# Fitting an antibody to a heavy-metal-associated domain

How does an antibody grip a surface that mixes charged side chains, exposed backbone and small hydrophobic patches? Polar groups need partners to replace the water they lose, while nonpolar ones need a matching shape. That is the problem posed by our target, a heavy-metal-associated domain family protein from Chlorobiaceae.

Target sequence: MKTEIHVSGMRCSGCEMLVSEALEEMEGVQKASASHQTGVVNVEYDESKADLELIKKVIEEQGFRVTA

Starting antibody Fv: VH: QVQLVQSGAEVKKPGASVKVSCKASGYTFTDYGINWVRQAPGQGLEWMGEIYIIEGLIYYDEKFQGRVTMTRDTSISTAYMELSRLRSDDTAVYYCARWDVGISGSMDYWGQGTTVTVSS VL: DIQMTQSPSFLSASVGDRVTITCRASQSVGDFLAWYQQKPEKAPKRLIYKASNLASGVPSRFSGSGSGTEFTLTISSLQPEDFATYYCQQFLGDQSTFGQGTKLEIK

Predicted complex (target, then binder):
């Protein structure tokens, strides 16, 4: 499953790394990338082990706000 | 050498608008963000917002939402901040600063400041 | 919004003293914090980025430490040119907040 999540508050490459690393530590997440310039997080995940709501929660736990 | 050069001092009446410019040189303008920060006389620094130049993504401080507009013109390497419906407590020095988008995430170069005076 | 509280608001010290300025955040900001120095009638100057990294051209007597909710700026041996106001700034998330500032006078 590949999805695009819109995220507010990533303001540097350190913020991108914080998000992508937190997501890639999740069981079922194969790949994550974040861009502070677009405010977009791209996630590839196994639907049997992770779901979108859990992914969004992990992003918000890093201090960023999911907008779509 | 990185430089941010701001437009000159402004005197405005309450209810008017002001638009401050910030011309960048000495770096690739589209690779960075620009922050706007103001300082009322005898007061501390107050963050107003940030624009990322290439994609145009903007963050506004909640206190200024609805009154501030941040724009840029990449053809002349210039950022703009417009504050509308001015009132006397908007009297301040307004700074632009380059936002270092690398791992550091900080304002590394600052403009000289633009004094805006709002008086009847 | 995350509030940043600096202490002390005002400090007077002698040349050669060790000076410490503290910022406290109302909630964790990780290490997304910078320190700035501002001299009268001048634009601010970056001192410290990412809580503890010394900016280029800043004297090694300046240092930053802390993470989460409590941060310090230290001047190990105060010099006359260090008379200024110091600000911390957090930038976690889609808002940013400066502390109220610490005015440092040299005796």
């Amino acid at each position: 499953m590949k999805t695009e999540i819109h995220v507010s508050g990533m303001r540097c490459s350190g913020c991108e790394m914080l998000v992508s690393e937190a997501l890639e530590e999740m069981e079922g997440v194969q790949k994550a990338s974040a861009s502070h310039q677009t405010g977009v997080v791209n996630v590839e995940y196994d639907e049997s082990k992770a779901d979108l709501e859990l992914i969004k929660k992990v992003i918000e736990e890093q201090g960023f706000r999911v907008t779509a | 050498q990185v430089q941010l050069v701001q437009s000159g001092a402004e005197v405005k009446k309450p209810g008017a608008s002001v638009k401050v410019s910030c011309k960048a040189s000495g770096y690739t303008f589209t690779d960075y963000g620009i922050n706007w920060v103001r300082q009322a006389p005898g007061q501390g620094l107050e963050w107003m917002g940030e624009i990322y130049i290439i994609e145009g993504l903007i963050y506004y401080d909640e206190k200024f939402q609805g009154r501030v507009t941040m724009t840029r013109d990449t053809s002349i390497s210039t950022a703009y901040m417009e504050l509308s419906r001015l009132r006397s407590d908007d009297t301040a020095v307004y700074y632009c600063a380059r936002w270092d988008v690398g791992i550091s995430g900080s304002m590394d170069y600052w403009g000289q400041g633009t004094t805006v005076t709002v008086s009847s | 919004d995350i509030q940043m509280t600096q202490s002390p608001s005002f400090l007077s010290a002698s040349v050669g003293d060790r000076v410490t300025i503290t910022c406290r955040a109302s909630q964790s900001v990780g290490d997304f914090l910078a320190w700035y120095q501002q001299k009268p009638e001048k634009a601010p100057k970056r001192l410290i980025y990412k809580a503890s990294n010394l900016a280029s051209g800043v004297p090694s007597r300046f240092s930053g430490s802390g993470s989460g909710t409590e941060f310090t700026l230290t001047i190990s041996s105060l010099q006359p040119e260090d008379f200024a106001t110091y600000y911390c700034q957090q930038f976690l998330g889609d808002q940013s907040t400066f502390g109220q500032g610490t005015k440092l006078e040299i005796k």

Every structure and binding effect here is computed, not measured. Each step makes one substitution in the incumbent, the best design so far. Antibody residues are marked VH or VL and numbered sequentially along each chain.

## The CDR-H2 and CDR-L3 loops

Is VH Tyr52Asn deleterious to binding? No, it is predicted to be neutral. Tyrosine hydrogen-bonds to the backbone of target Arg11 and rests against that residue and target His36; asparagine only grazes Arg11. New contacts elsewhere, including VH Ile54 against target Gln37, may compensate. The incumbent stays.

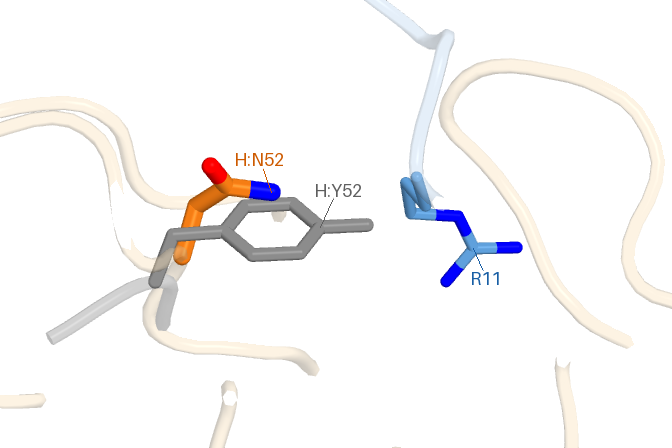
VH Tyr52Asn beside target Arg11, with the old binder overlaid on the new pose: old side chain gray, new orange, target blue. Dashes in these pictures mark polar contacts in a single prediction; some don't hold up in repeat predictions, and the text doesn't count them.

Would VH Tyr59Asn hurt how the antibody sticks? Yes, it is predicted to hurt. Tyrosine lies against target Ser8 and Gly9 and hydrogen-bonds to the Gly9 backbone. The variant yields no reliable pose, but asparagine is plausibly too short to do both jobs.

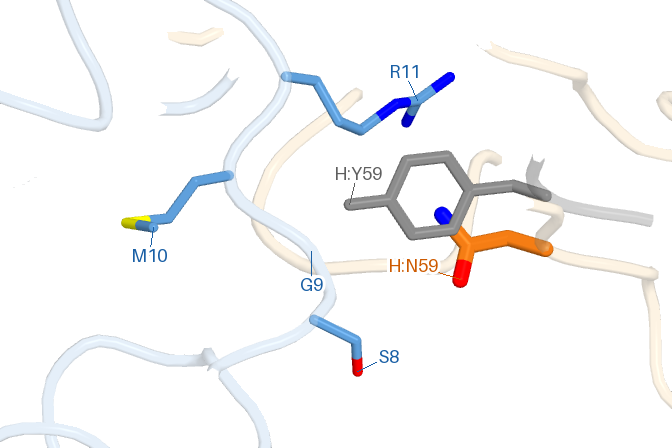
VH Tyr59Asn near target Ser8, Gly9, Met10 and Arg11.

If VL Asp94Trp were built, would it beat the incumbent? Probably not; it is expected to fall short. Aspartate hydrogen-bonds to target Ser8 and forms a salt bridge with target Arg65. The variant's placement is uncertain, though an uncharged indole cannot supply that bridge.

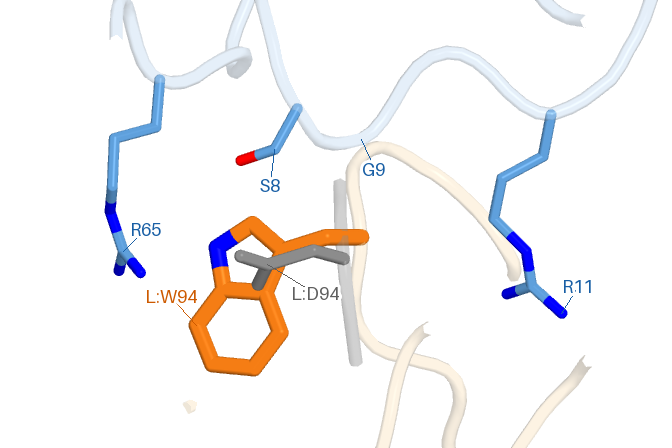
VL Asp94Trp near target Ser8, Gly9, Arg11 and Arg65.

## The loops around the target's cysteines

Is VH Val101Ile harmful? No, computed binding is about the same. Both residues touch target His36 and make a backbone-to-backbone hydrogen bond with target Ser13. The extra carbon seems to add nothing, and valine remains.

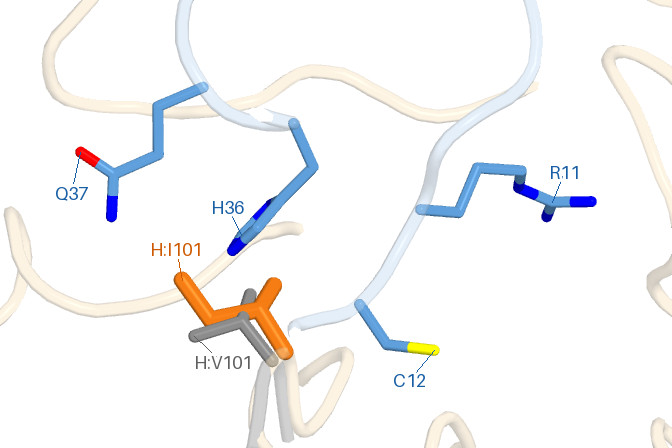
VH Val101Ile near target Arg11, Cys12, His36 and Gln37.

Would VL Phe91Tyr weaken the grip? Yes, according to the prediction. Phenylalanine only brushes target Arg11 and Cys12, and the variant has no dependable pose, so contacts do not explain the loss.

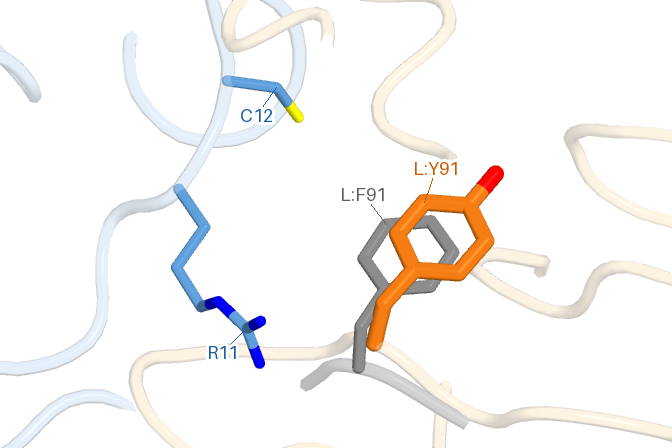
VL Phe91Tyr, overlaid on the earlier pose, beside target Arg11 and Cys12.

Suppose we build VL Phe32Tyr: does it outdo the incumbent? Probably not; they are modelled as even. Phenylalanine covers target Gly14, Cys15 and Leu18, whereas tyrosine keeps only Cys15. VL Leu92 also leaves target Phe64, but VH Ile54 and VH Leu57 meet target Gln37, perhaps balancing the losses.

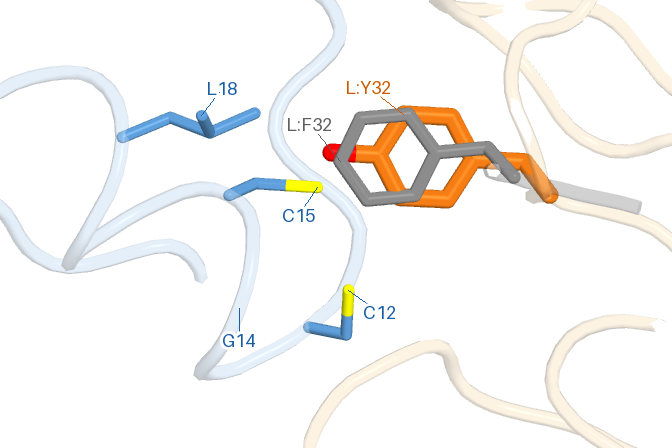
VL Phe32Tyr near target Cys12, Gly14, Cys15 and Leu18.

Is VH Met107Ile deleterious? No, it is computed to be neutral. Neither residue holds a steady target contact. Elsewhere, the VL Gly93 backbone gains a hydrogen bond to target Arg11 while VH Tyr59 slips off target Ser8. The starting design still stands.

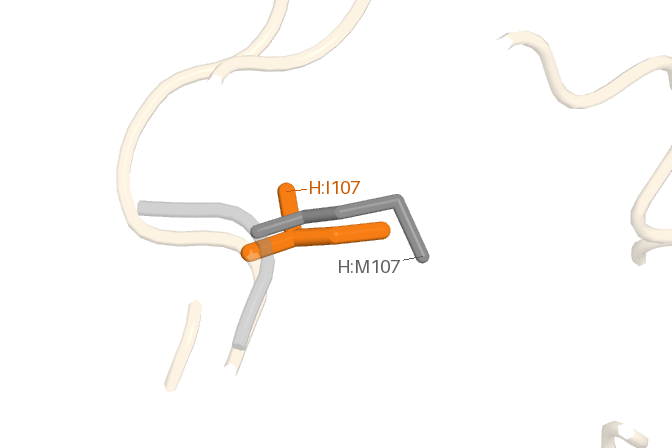
VH Met107Ile, with no target residue near enough to draw.

Would VH Val101Ser hurt binding? No, it is actually predicted to help, and it gives us a new incumbent. Serine keeps valine's contacts with target Ser13 and His36, adds a hydrogen bond to His36 and touches target Cys12. VH Glu50 and VL Phe91 settle against target Arg11, the latter also against Cys12, although two contacts elsewhere lapse. Since isoleucine gains nothing here, a small hydrogen-bonding side chain probably suits the histidine better than more hydrocarbon.

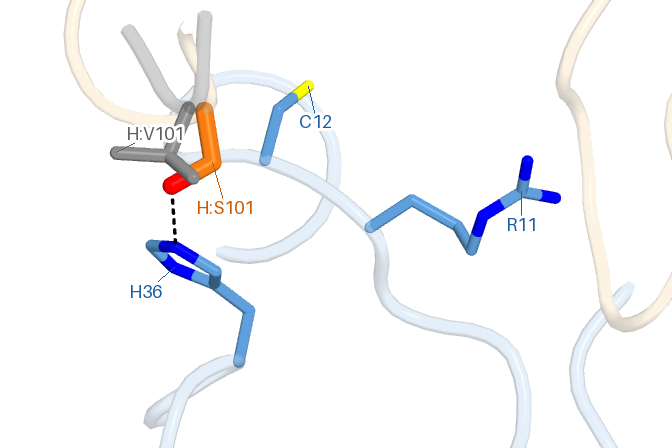
VH Val101Ser near target Arg11, Cys12 and His36.

## CDR-H2 and the surroundings of target Arg11

Assuming VH Glu55Tyr were made, would it beat this incumbent? Probably not; the prediction is a tie, so glutamate stays. Both side chains lean on target Gln37 and Thr38, suggesting that this contact does not depend on charge.

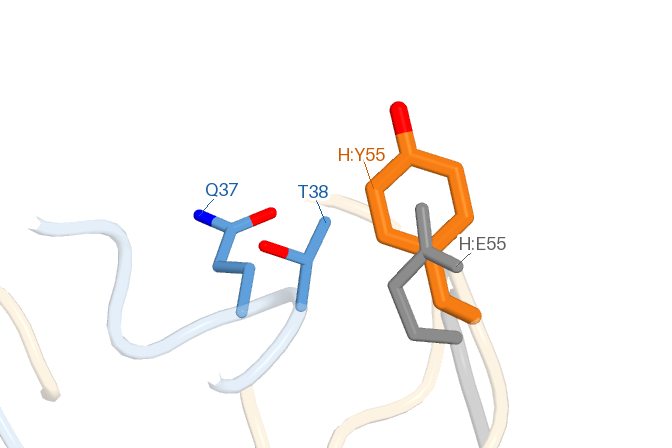
VH Glu55Tyr beside target Gln37 and Thr38.

Is VH Leu57Gly detrimental? Yes, modelled binding weakens. Leucine merely skims target His36 and Gln37, and glycine makes no lasting contact. Neighbours shift too: VH Tyr52 trades its packing against His36 for a hydrogen bond, and VH Glu55 leaves Gln37. Leucine may support a loop shape that flexible glycine cannot hold.

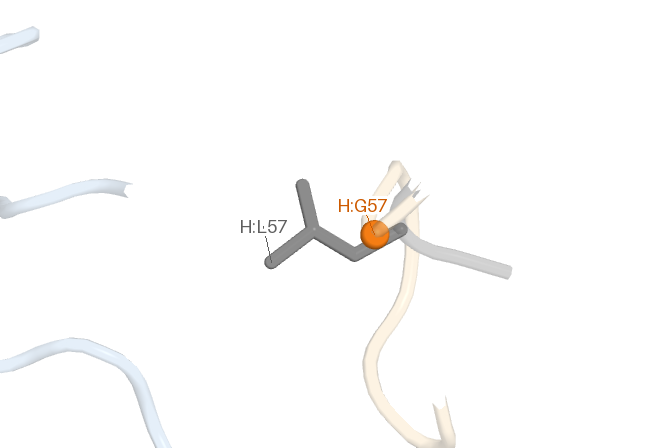
VH Leu57Gly, with the old binder overlaid on the new pose and no target residue close enough to show.

Would VL Phe91Lys hurt the antibody's hold? Yes, it is predicted to hurt badly. The ring now sits against target Arg11 and Cys12. No trustworthy pose emerges for lysine, but placing a positive charge beside arginine while removing the ring is a plausible cause.

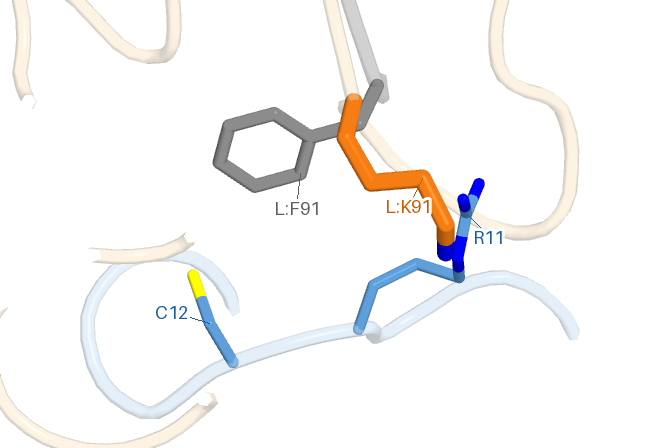
VL Phe91Lys, overlaid on the earlier pose, beside target Arg11 and Cys12.

If we made VH Tyr59Ala, would it come out ahead? Probably not; it is expected to fall far short. In this incumbent, tyrosine touches target Gly9 and Arg11 and hydrogen-bonds to the Gly9 backbone. The variant cannot be placed reliably, but a methyl group presumably replaces none of this.

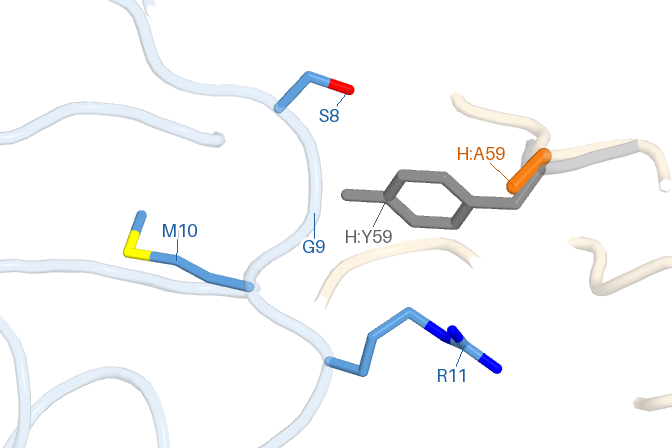
VH Tyr59Ala, overlaid on the earlier pose, near target Ser8 through Arg11.

Is VH Glu50Tyr deleterious? Yes, predicted binding drops. Tyrosine still touches target Arg11, but glutamate's salt bridge is gone, and VH Tyr52 loses its hold on target Arg11 and His36. Fresh packing elsewhere apparently cannot make up the difference.

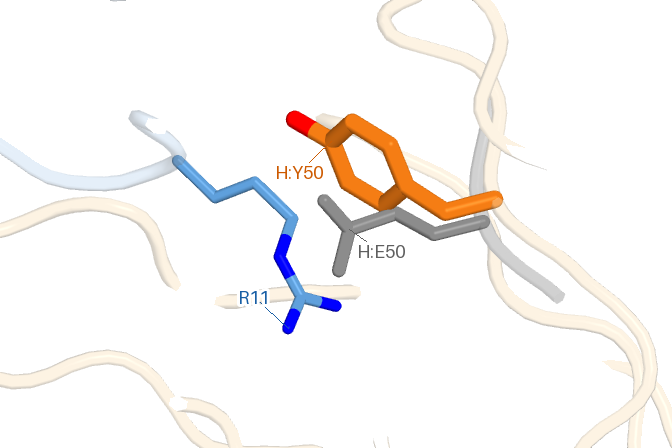
VH Glu50Tyr beside target Arg11.

## From the target's helices to its central loop

Would VL Gly30Arg hurt how the antibody sticks? No, it is predicted to help, and the variant becomes the incumbent. Glycine has no steady target contact, whereas arginine lies against target Leu18 and hydrogen-bonds to target Gln62. Its long carbon stem and polar tip seem suited to this mixed surface. VH Gly102 and VH Ile103 also gain backbone hydrogen bonds with target Ser13 and Gly14, respectively, though some VL packing is lost.

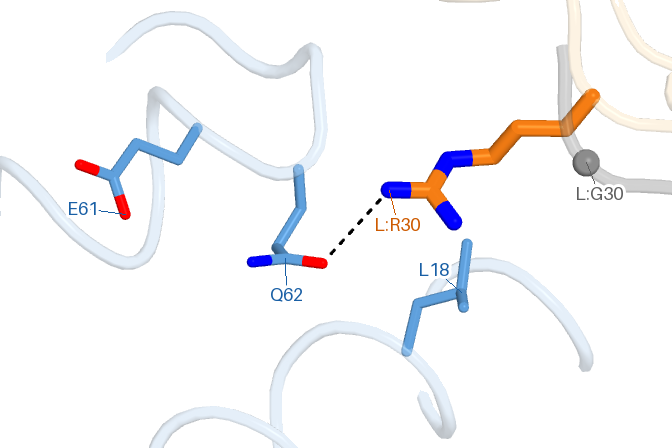
VL Gly30Arg near target Leu18, Glu61 and Gln62.

Built on this incumbent, would VL Phe91Tyr beat it? Probably not; it is computed to be far worse. Phenylalanine rests against target Arg11, which tyrosine hardly reaches. That arginine gains hydrogen bonds from VH Asn35 and VL Ser96 but loses packing from VH Glu50 and VH Tyr59, and VH Ser101 loses its hydrogen bond to target His36. The added hydroxyl may disturb the whole arrangement.

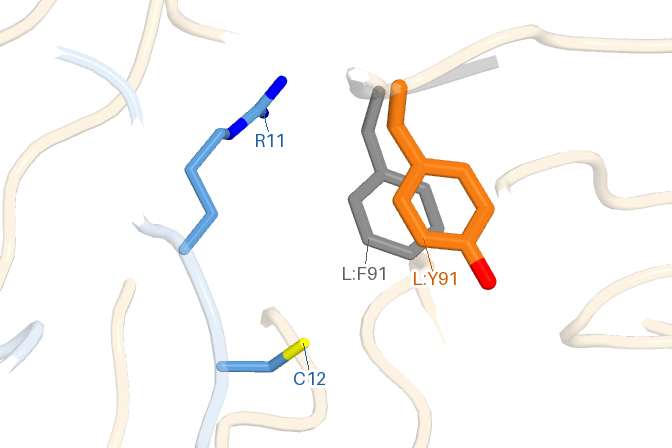
VL Phe91Tyr beside target Arg11 and Cys12.

Is VL Ser96Phe deleterious? No, it is predicted to be advantageous, and we carry it forward. Serine scarcely meets target Arg11, while phenylalanine presses against it. VH Tyr52 and the VL Asp94 backbone gain hydrogen bonds to that arginine, and VL Gly93 pairs backbones with target Gly9. Aromatic faces suit arginine's flat, charged head, and these gains may outweigh its lost packing against VH Glu50 and VL Phe91.

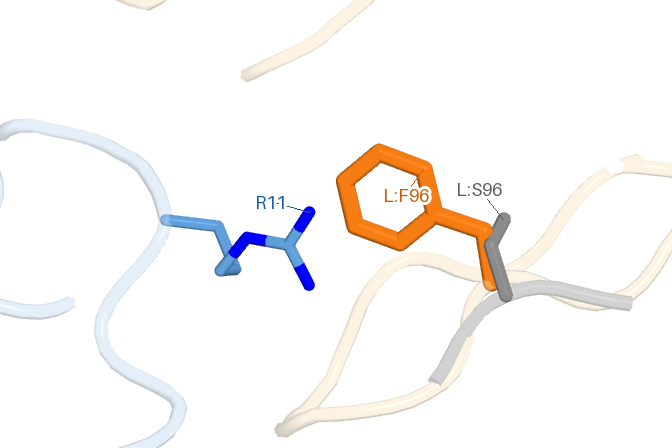
VL Ser96Phe beside target Arg11.

Would VH Tyr59Asp hurt binding? Yes, the predicted loss is large. Tyrosine still hydrogen-bonds to the target Gly9 backbone and touches Gly9 and Arg11. The variant's pose is unresolved, but a negative charge seems no substitute for the ring's reach, even near arginine.

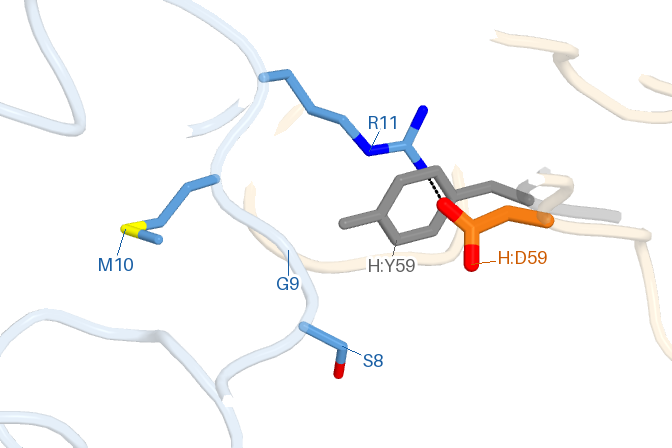
VH Tyr59Asp near target Ser8, Gly9, Met10 and Arg11.

## The whole interface

The best design in the series is VH Val101Ser/VL Gly30Arg/VL Ser96Phe. It is predicted to bind far better than the start, with moderate confidence in the modelled interface.

Its sequence: VH: QVQLVQSGAEVKKPGASVKVSCKASGYTFTDYGINWVRQAPGQGLEWMGEIYIIEGLIYYDEKFQGRVTMTRDTSISTAYMELSRLRSDDTAVYYCARWDSGISGSMDYWGQGTTVTVSS VL: DIQMTQSPSFLSASVGDRVTITCRASQSVRDFLAWYQQKPEKAPKRLIYKASNLASGVPSRFSGSGSGTEFTLTISSLQPEDFATYYCQQFLGDQFTFGQGTKLEIK

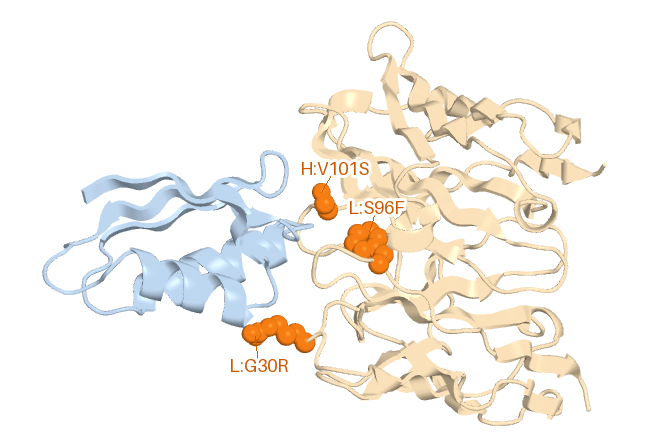
The final complex, with the target pale blue, the antibody pale orange and the side chains that differ from the start as orange spheres.

So what does this target want? Around target Arg11, the predictions favor an acid at VH 50, phenylalanine at VL 96 and tyrosine at VH 59, which also reaches the target Gly9 backbone. Farther out, they favor a small hydrogen-bonding residue at VH 101 for target His36, aspartate at VL 94 for target Ser8 and Arg65, and arginine at VL 30 to span target Leu18 and Gln62.

VH 52, VH 55, VH 107 and VL 32 each tolerate the one alternative tried. The predictions argue against shortening VH Tyr59 or exchanging the salt-bridging acids for aromatics. They also disfavor glycine at VH 57 and tyrosine or lysine at VL 91: a residue can matter even when it has little direct contact with the target.